# Tuning a minibinder against a grapevine Bet v I family protein

The target is a Bet v I/Major latex protein domain-containing protein from Vitis: MAQIDKMETHVEKKSPANEFYEVFSSKAHLIPKACPDKIKSIEVVEGDWKSVGSVKLWTYCIGGNTSSSKERVEKKDDKNKSITFKALDGEVMKDFKSVISILEVSAKDDGSLVKWTLEYEKSNEKLLPPDAYLSLVISMSKEIDAYLLKA

The starting design is a 68-residue minibinder: RRRRRPDDELIFIRITSSGGGGTVTVDVPFAVPADDDDDDDDDYILFHIRRNIRRLRRALRRRRRRRQ

The site combines a target strand, running from Gln3 to Lys13, with a neighboring helix. The binder's first strand pairs with that strand through backbone hydrogen bonds. The binder's helix lies against the target's hydrophobic Leu134 and Ile138, with charged target residues such as Lys38, Asp131 and Lys142 nearby.

All structures and outcomes here are computed predictions, untested in the lab. Each candidate is built on the current lead, which at first is the starting design, and every change is to the binder.

## 1. Position 10

Changing leucine 10 to methionine leaves computed binding about where it was, so the starting design stays. Leu10, in the binder's first strand, only grazes the target's His10, Val11 and Glu12. The model cannot place this candidate reliably, which leaves the methionine's role unknown.

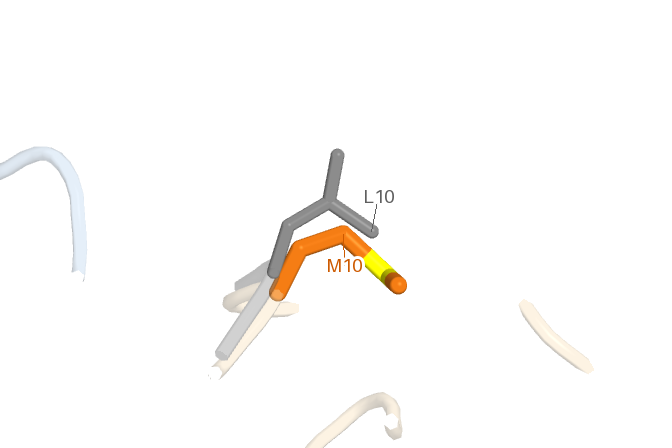
Binder leucine 10 to methionine, with the old side chain in gray and the new in orange; target residues, otherwise blue, are too distant to appear. In every panel, a dashed line is a polar contact in that particular model; a bond that most other predictions lack is treated as absent in the text.

## 2. Positions 12 and 14

Phenylalanine 12 to leucine and arginine 14 to phenylalanine together make no real difference to predicted affinity, and neither is kept. The original residues pair through their backbones with the target's His10 and Glu8, respectively, and rest against those same partners. The candidate's position on the target is too uncertain to show what the replacements do.

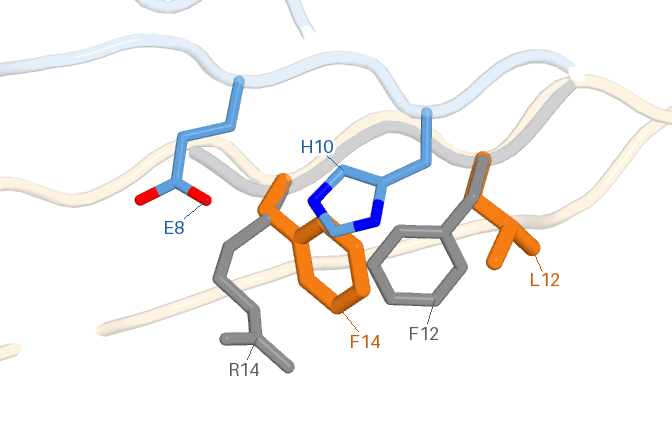
Binder phenylalanine 12 to leucine and arginine 14 to phenylalanine, with the target's Glu8 and His10.

## 3. Positions 15 and 57

Isoleucine 15 to methionine, combined with arginine 57 to proline, is neither favored nor disfavored by the calculation. In the current lead, which stands, Ile15 on the strand touches the target's Met7, and Arg57 on the helix meets the target's Leu128. Proline generally disrupts helices, but there is no dependable model of this complex in which to judge its effect.

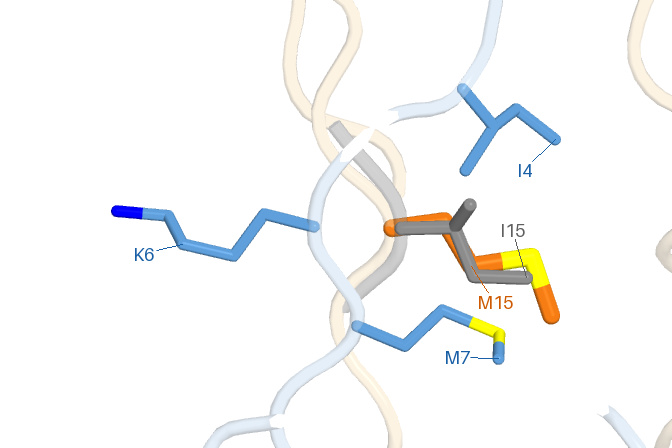
Binder isoleucine 15 to methionine, near the target's Ile4, Lys6 and Met7.

## 4. Positions 15 and 34

With isoleucine 15 to leucine and alanine 34 to arginine, computed binding goes up, and this candidate becomes the current lead. Leucine preserves the hydrophobic contact with the target's Met7. In the binder's loop, Ala34 had no lasting partner, while Arg34 approaches the target's Lys14, another positive charge.

Elsewhere, binder Thr16 gains a backbone hydrogen bond with target Asp5, and binder Ser17 trades its earlier hydrogen bonds for one to the backbone of target Gln3. Better strand pairing may contribute, but the contacts do not reveal which change helps.

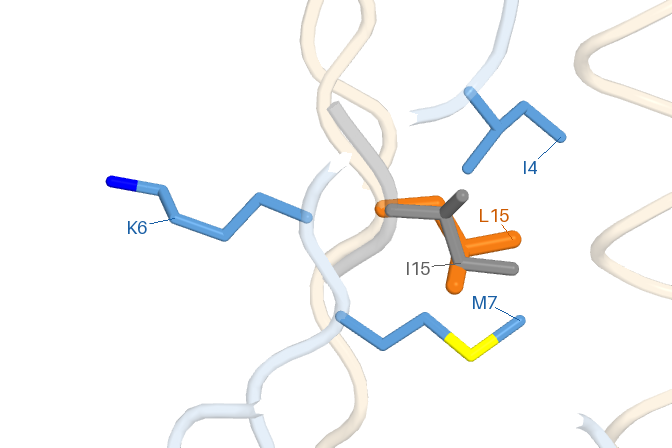
Binder isoleucine 15 to leucine, beside the target's Ile4, Lys6 and Met7.

## 5. Positions 35 and 37

Aspartate 35 becomes glycine and aspartate 37 becomes serine, and the modelled interface improves. Both changes join the current lead. Neither loop aspartate engaged the target consistently. Now the backbone of Gly35 hydrogen-bonds to target Lys142, and that of Ser37 to target Lys38 and Glu143.

Binder Asp38 also stops crowding the target's acidic Asp37 and Glu143, although binder Asp41 loses its salt bridge to target Lys142. Thinning out this very acidic stretch plausibly lets the loop settle onto a surface that has negative charges of its own.

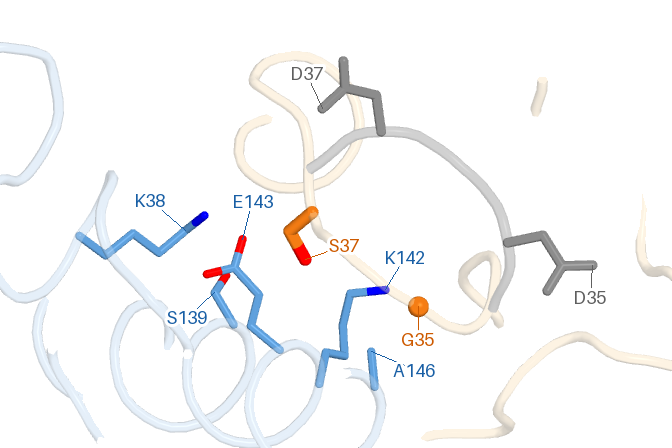
Binder aspartate 35 to glycine and aspartate 37 to serine, with the old binder overlaid on the new pose, among target Lys38, Ser139, Lys142, Glu143 and Ala146.

## 6. Positions 35 and 50

Glycine 35 to alanine plus arginine 50 to glutamine is disfavored by the calculation. Alanine loses the backbone hydrogen bond to target Lys142, perhaps because the loop needs a shape that glycine adopts more easily. On the binder's helix, Gln50 still reaches target Asp131, but a hydrogen bond replaces the salt bridge. Either loss could matter, and both changes are dropped.

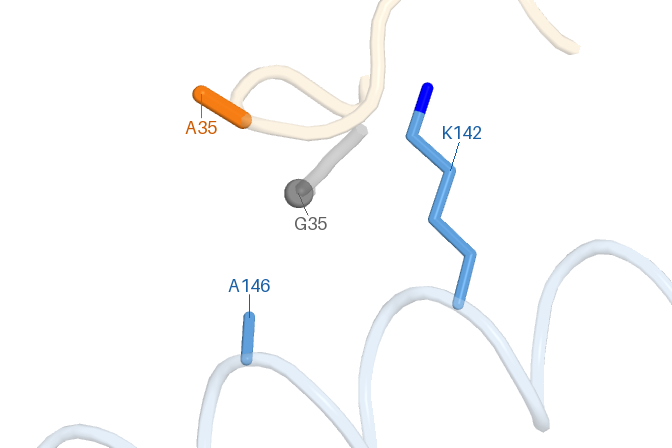
Binder glycine 35 to alanine, with the target's Lys142 and Ala146.

## 7. Positions 12 and 42

When phenylalanine 12 changes to leucine and aspartate 42 to phenylalanine, predicted affinity falls. Leu12 maintains the strand pairing but no longer leans on target His10. On the binder's helix, Asp42 made a salt bridge with target Lys38 and a hydrogen bond to target Ser139. The new ring instead nestles among the target's Ile62, Ala132, Ser135 and Leu136. That added burial apparently does not repay what the two changes give up, and the current lead remains.

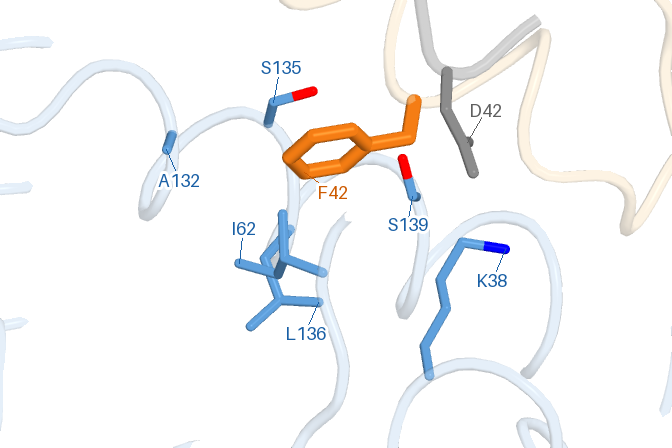
Binder aspartate 42 to phenylalanine, with target Lys38, Ile62, Ala132, Ser135, Leu136 and Ser139.

## 8. Positions 13 and 34

A candidate carrying isoleucine 13 to leucine and arginine 34 to histidine is less likely to bind, by the model, and is set aside. Strand position 13 makes only glancing contact either way. Arg34, however, is well connected in the current lead: it hydrogen-bonds to the backbone of target Glu12, lies along target Lys14 and forms a salt bridge with target Asp145. Histidine, shorter and mostly neutral, holds none of these, making it the likelier cause.

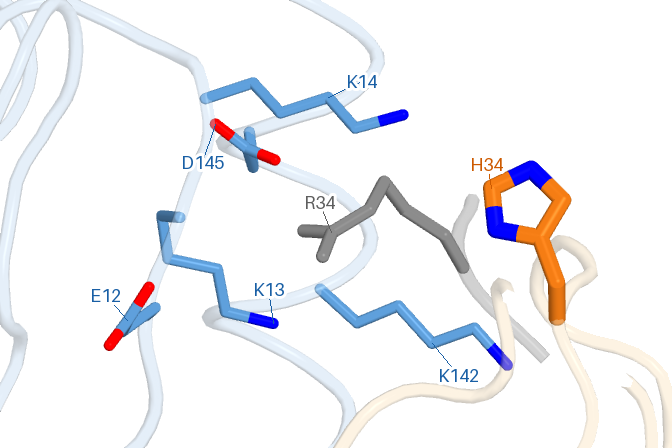
Binder arginine 34 to histidine, with target Glu12, Lys13, Lys14, Lys142 and Asp145.

## 9. Positions 9 and 14

Glutamate 9 to aspartate and arginine 14 to asparagine send computed binding down, so neither carries forward. Both shorten side chains on the binder's first strand. Asp9 retains the salt bridge to target Lys13 but no longer lies against that residue. Asn14 likewise keeps its backbone pairing with target Glu8 while losing the close fit against it. Side-chain reach seems to count here, even when the polar bonds survive.

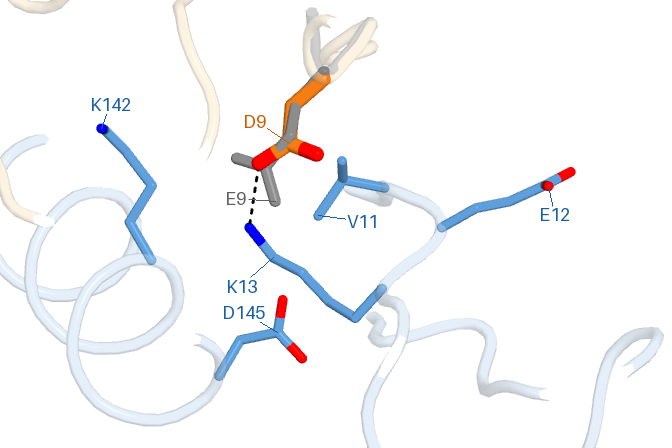
Binder glutamate 9 to aspartate, with target Val11, Glu12, Lys13, Lys142 and Asp145.

## 10. Positions 12 and 35

After phenylalanine 12 to tyrosine and glycine 35 to aspartate, the modelled interface deteriorates, and the current lead holds. Tyrosine reproduces phenylalanine's contacts with target Thr9 and His10. Restoring Asp35 removes the hydrogen bond to target Lys142, and binder Ser37 also lets go of target Lys38 and Glu143. These losses suggest that the trouble lies in the loop.

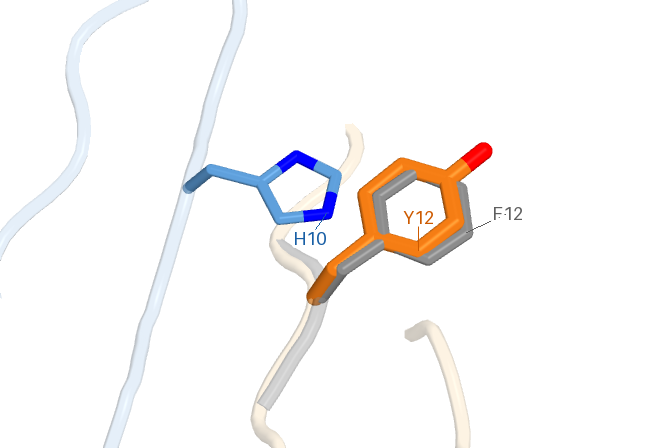
Binder phenylalanine 12 to tyrosine, next to the target's His10.

## 11. Positions 31 and 36

Alanine 31 to proline with aspartate 36 to serine leaves predicted affinity essentially level, and the pair is not adopted. Position 31, in the binder's second strand, has no regular target partner before or after. In the loop, Asp36 formed a salt bridge with target Lys150 but sat near the negative target Glu143. Serine gives up both the attraction and the repulsion, which may roughly cancel.

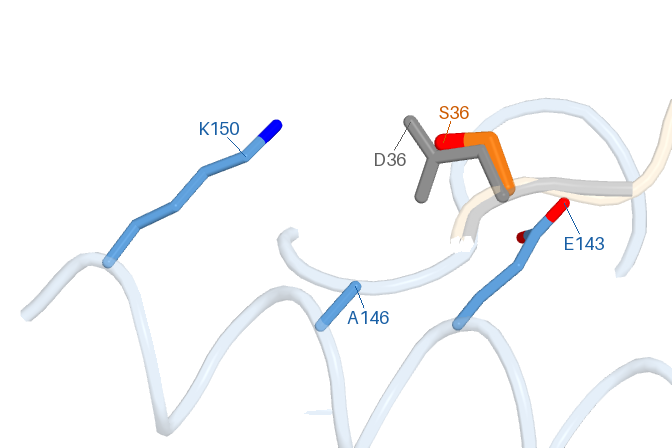
Binder aspartate 36 to serine, near the target's Glu143, Ala146 and Lys150.

## 12. Position 12

Made alone, phenylalanine 12 to tyrosine keeps computed binding about the same, so Phe12 stays. Either ring sits against target His10 with the backbone hydrogen bonds intact, and the extra hydroxyl adds no evident contact. This points to glycine 35 to aspartate as the costly change in candidate 10.

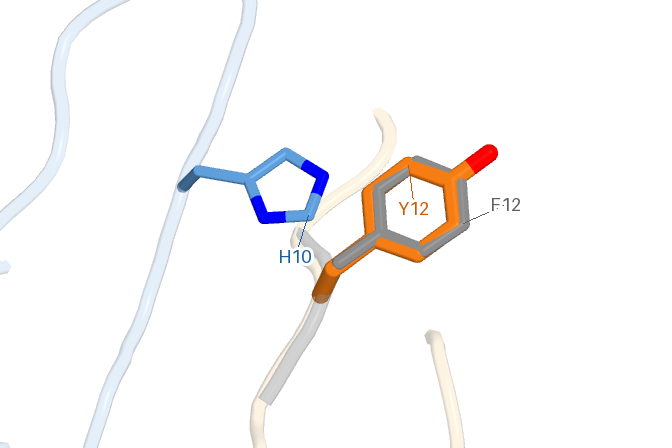
The lone change of binder phenylalanine 12 to tyrosine, with target His10.

## 13. Positions 14 and 37

Arginine 14 to tryptophan together with serine 37 to tryptophan is strongly disfavored by the calculation, and both are discarded. Trp14 keeps the contacts with target Glu8 and also reaches target His10. Trp37 presses against target Ile138, Ser139 and Lys142, but lacks serine's backbone hydrogen bonds to target Lys38 and Glu143.

The salt bridge from binder Arg34 to target Asp145 disappears too, as does the hydrogen bond from binder Ser18 to target Asp5. A bulky ring may be displacing the loop, though Trp14 could share the blame.

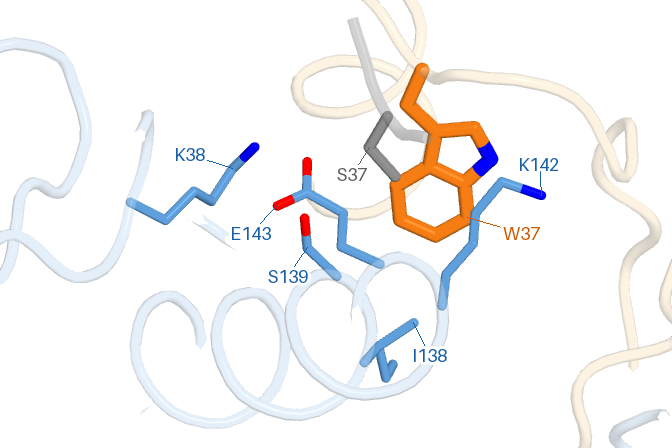
Binder serine 37 to tryptophan, among target Lys38, Ile138, Ser139, Lys142 and Glu143.

## 14. Positions 12 and 46

This candidate changes phenylalanine 12 to tryptophan and leucine 46 to lysine, and predicted affinity falls. Trp12 makes the same contacts as the smaller ring. On the binder's helix, Leu46 rested on target Asp131, whereas lysine shifts to target Ser135 and forms no salt bridge. Binder Ser37 also loses its hydrogen bond to target Lys38. Placing a positive charge near an acid does not guarantee a pairing, although neither change is isolated here. The current lead is unchanged.

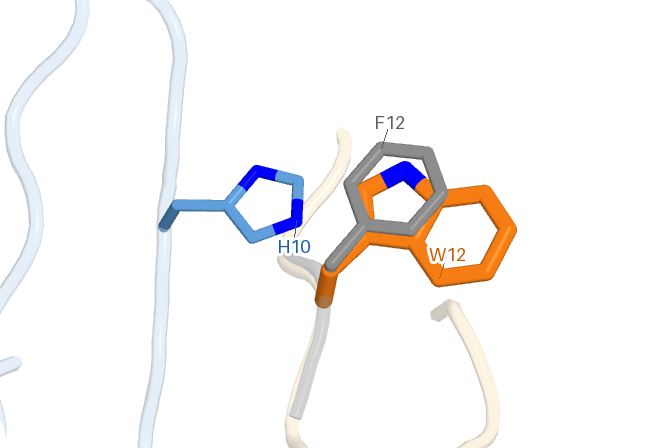
Binder phenylalanine 12 to tryptophan, beside the target's His10.

## 15. Positions 10 and 36

Leucine 10 to isoleucine and aspartate 36 to lysine make the design much less likely to bind, by the model, and are not retained. Position 10 stays at the fringe of the interface. Lys36 loses the salt bridge to target Lys150 and finds no stable replacement, while binder Val32 comes away from target Lys142. Since serine was tolerated in candidate 11, the missing bridge is probably not the whole story. A positive charge near these target lysines may unsettle the loop.

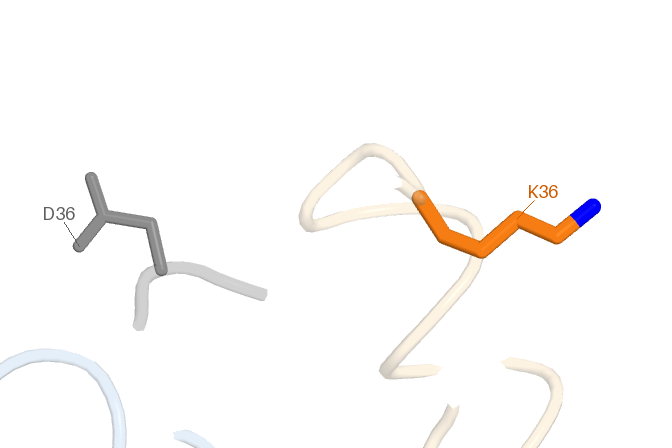
Binder aspartate 36 to lysine, with the old binder overlaid on the new pose and no target residue near enough to show.

## 16. Position 34

With arginine 34 to leucine as the only change, computed binding goes down sharply, so arginine stays. Leucine merely brushes target Lys14 and Lys142. Its hydrocarbon side chain can supply neither the salt bridge to target Asp145 nor the hydrogen bond to the backbone of target Glu12. Neighboring binder Gly35 also loses its bond to target Lys142, suggesting that arginine helps anchor the loop, in line with the histidine result.

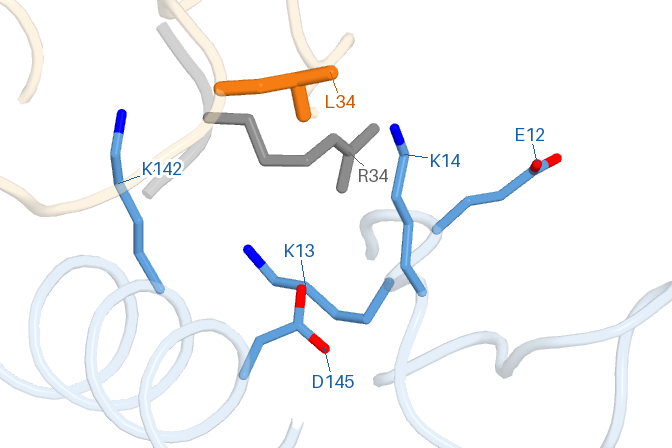
Binder arginine 34 to leucine, with target Glu12, Lys13, Lys14, Lys142 and Asp145.

## 17. Position 29

On changing proline 29 to serine, predicted affinity rises, and the candidate becomes the current lead. Neither residue makes sustained contact with the target from this spot in the binder's second strand, so the effect looks indirect. Binder Ile13 now meets target Ile138, and binder Ser18 swaps its hydrogen bond to target Asp5 for backbone pairing with target Ile4. Proline lacks the backbone NH used in sheets, so serine may allow a more regular strand.

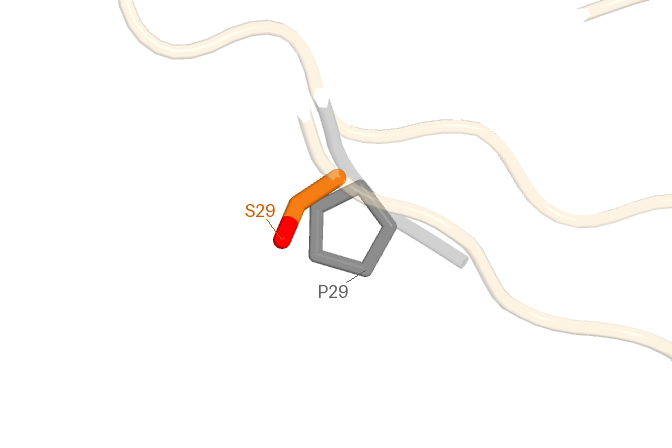
Binder proline 29 to serine, with no target residue close enough to appear.

## The resulting design and what the target wants

Candidate 17 is the best overall, with much higher predicted affinity than the start and a confidently modelled interface. It carries isoleucine 15 to leucine, proline 29 to serine, alanine 34 to arginine, aspartate 35 to glycine and aspartate 37 to serine.

Its sequence is: RRRRRPDDELIFIRLTSSGGGGTVTVDVSFAVPRGDSDDDDDDYILFHIRRNIRRLRRALRRRRRRRQ

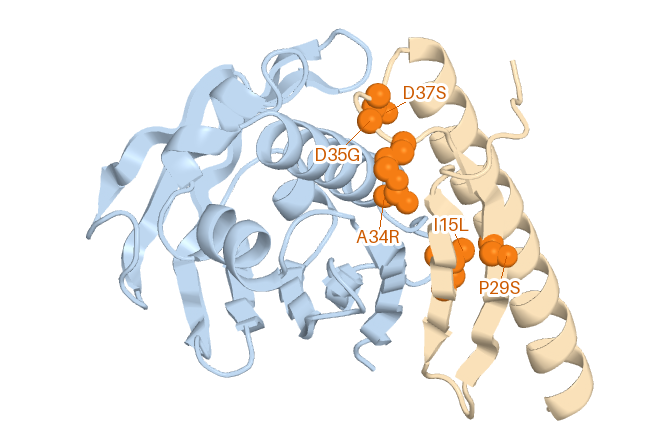
The whole final complex, with the target in pale blue, the binder in pale orange and side chains that differ from the start as orange spheres.

The predictions favor a binder strand paired with the target's strand from Ile4 to His10. Along the binder strand, hydrophobic residues at 11, 13 and 15 cover the target's Met7, Val11, Leu134 and Ile138. Phenylalanine or tyrosine suits binder position 12, and the long Glu9 and Arg14 are preferred to the shorter pair tried. In the second strand, serine is favored over proline at 29.

In the binder's loop, the clearest preference is for arginine at 34, reaching target Asp145 and the backbone of target Glu12. Glycine at 35 and a small residue such as serine at 37 go with backbone hydrogen bonds to target Lys38, Lys142 and Glu143, while binder position 36 accepts aspartate or serine. On the binder's helix, where the evidence comes from paired changes, the model favors keeping Asp42 opposite target Lys38, and Leu46 and Arg50 against target Asp131.

The calculations argue against leucine at 34 and aspartate at 35 and, less conclusively, against histidine at 34, alanine at 35 and lysine at 36. They also disfavor candidates with large aromatic rings at 37 or 42, which gain surface contact at the expense of well-placed polar bonds.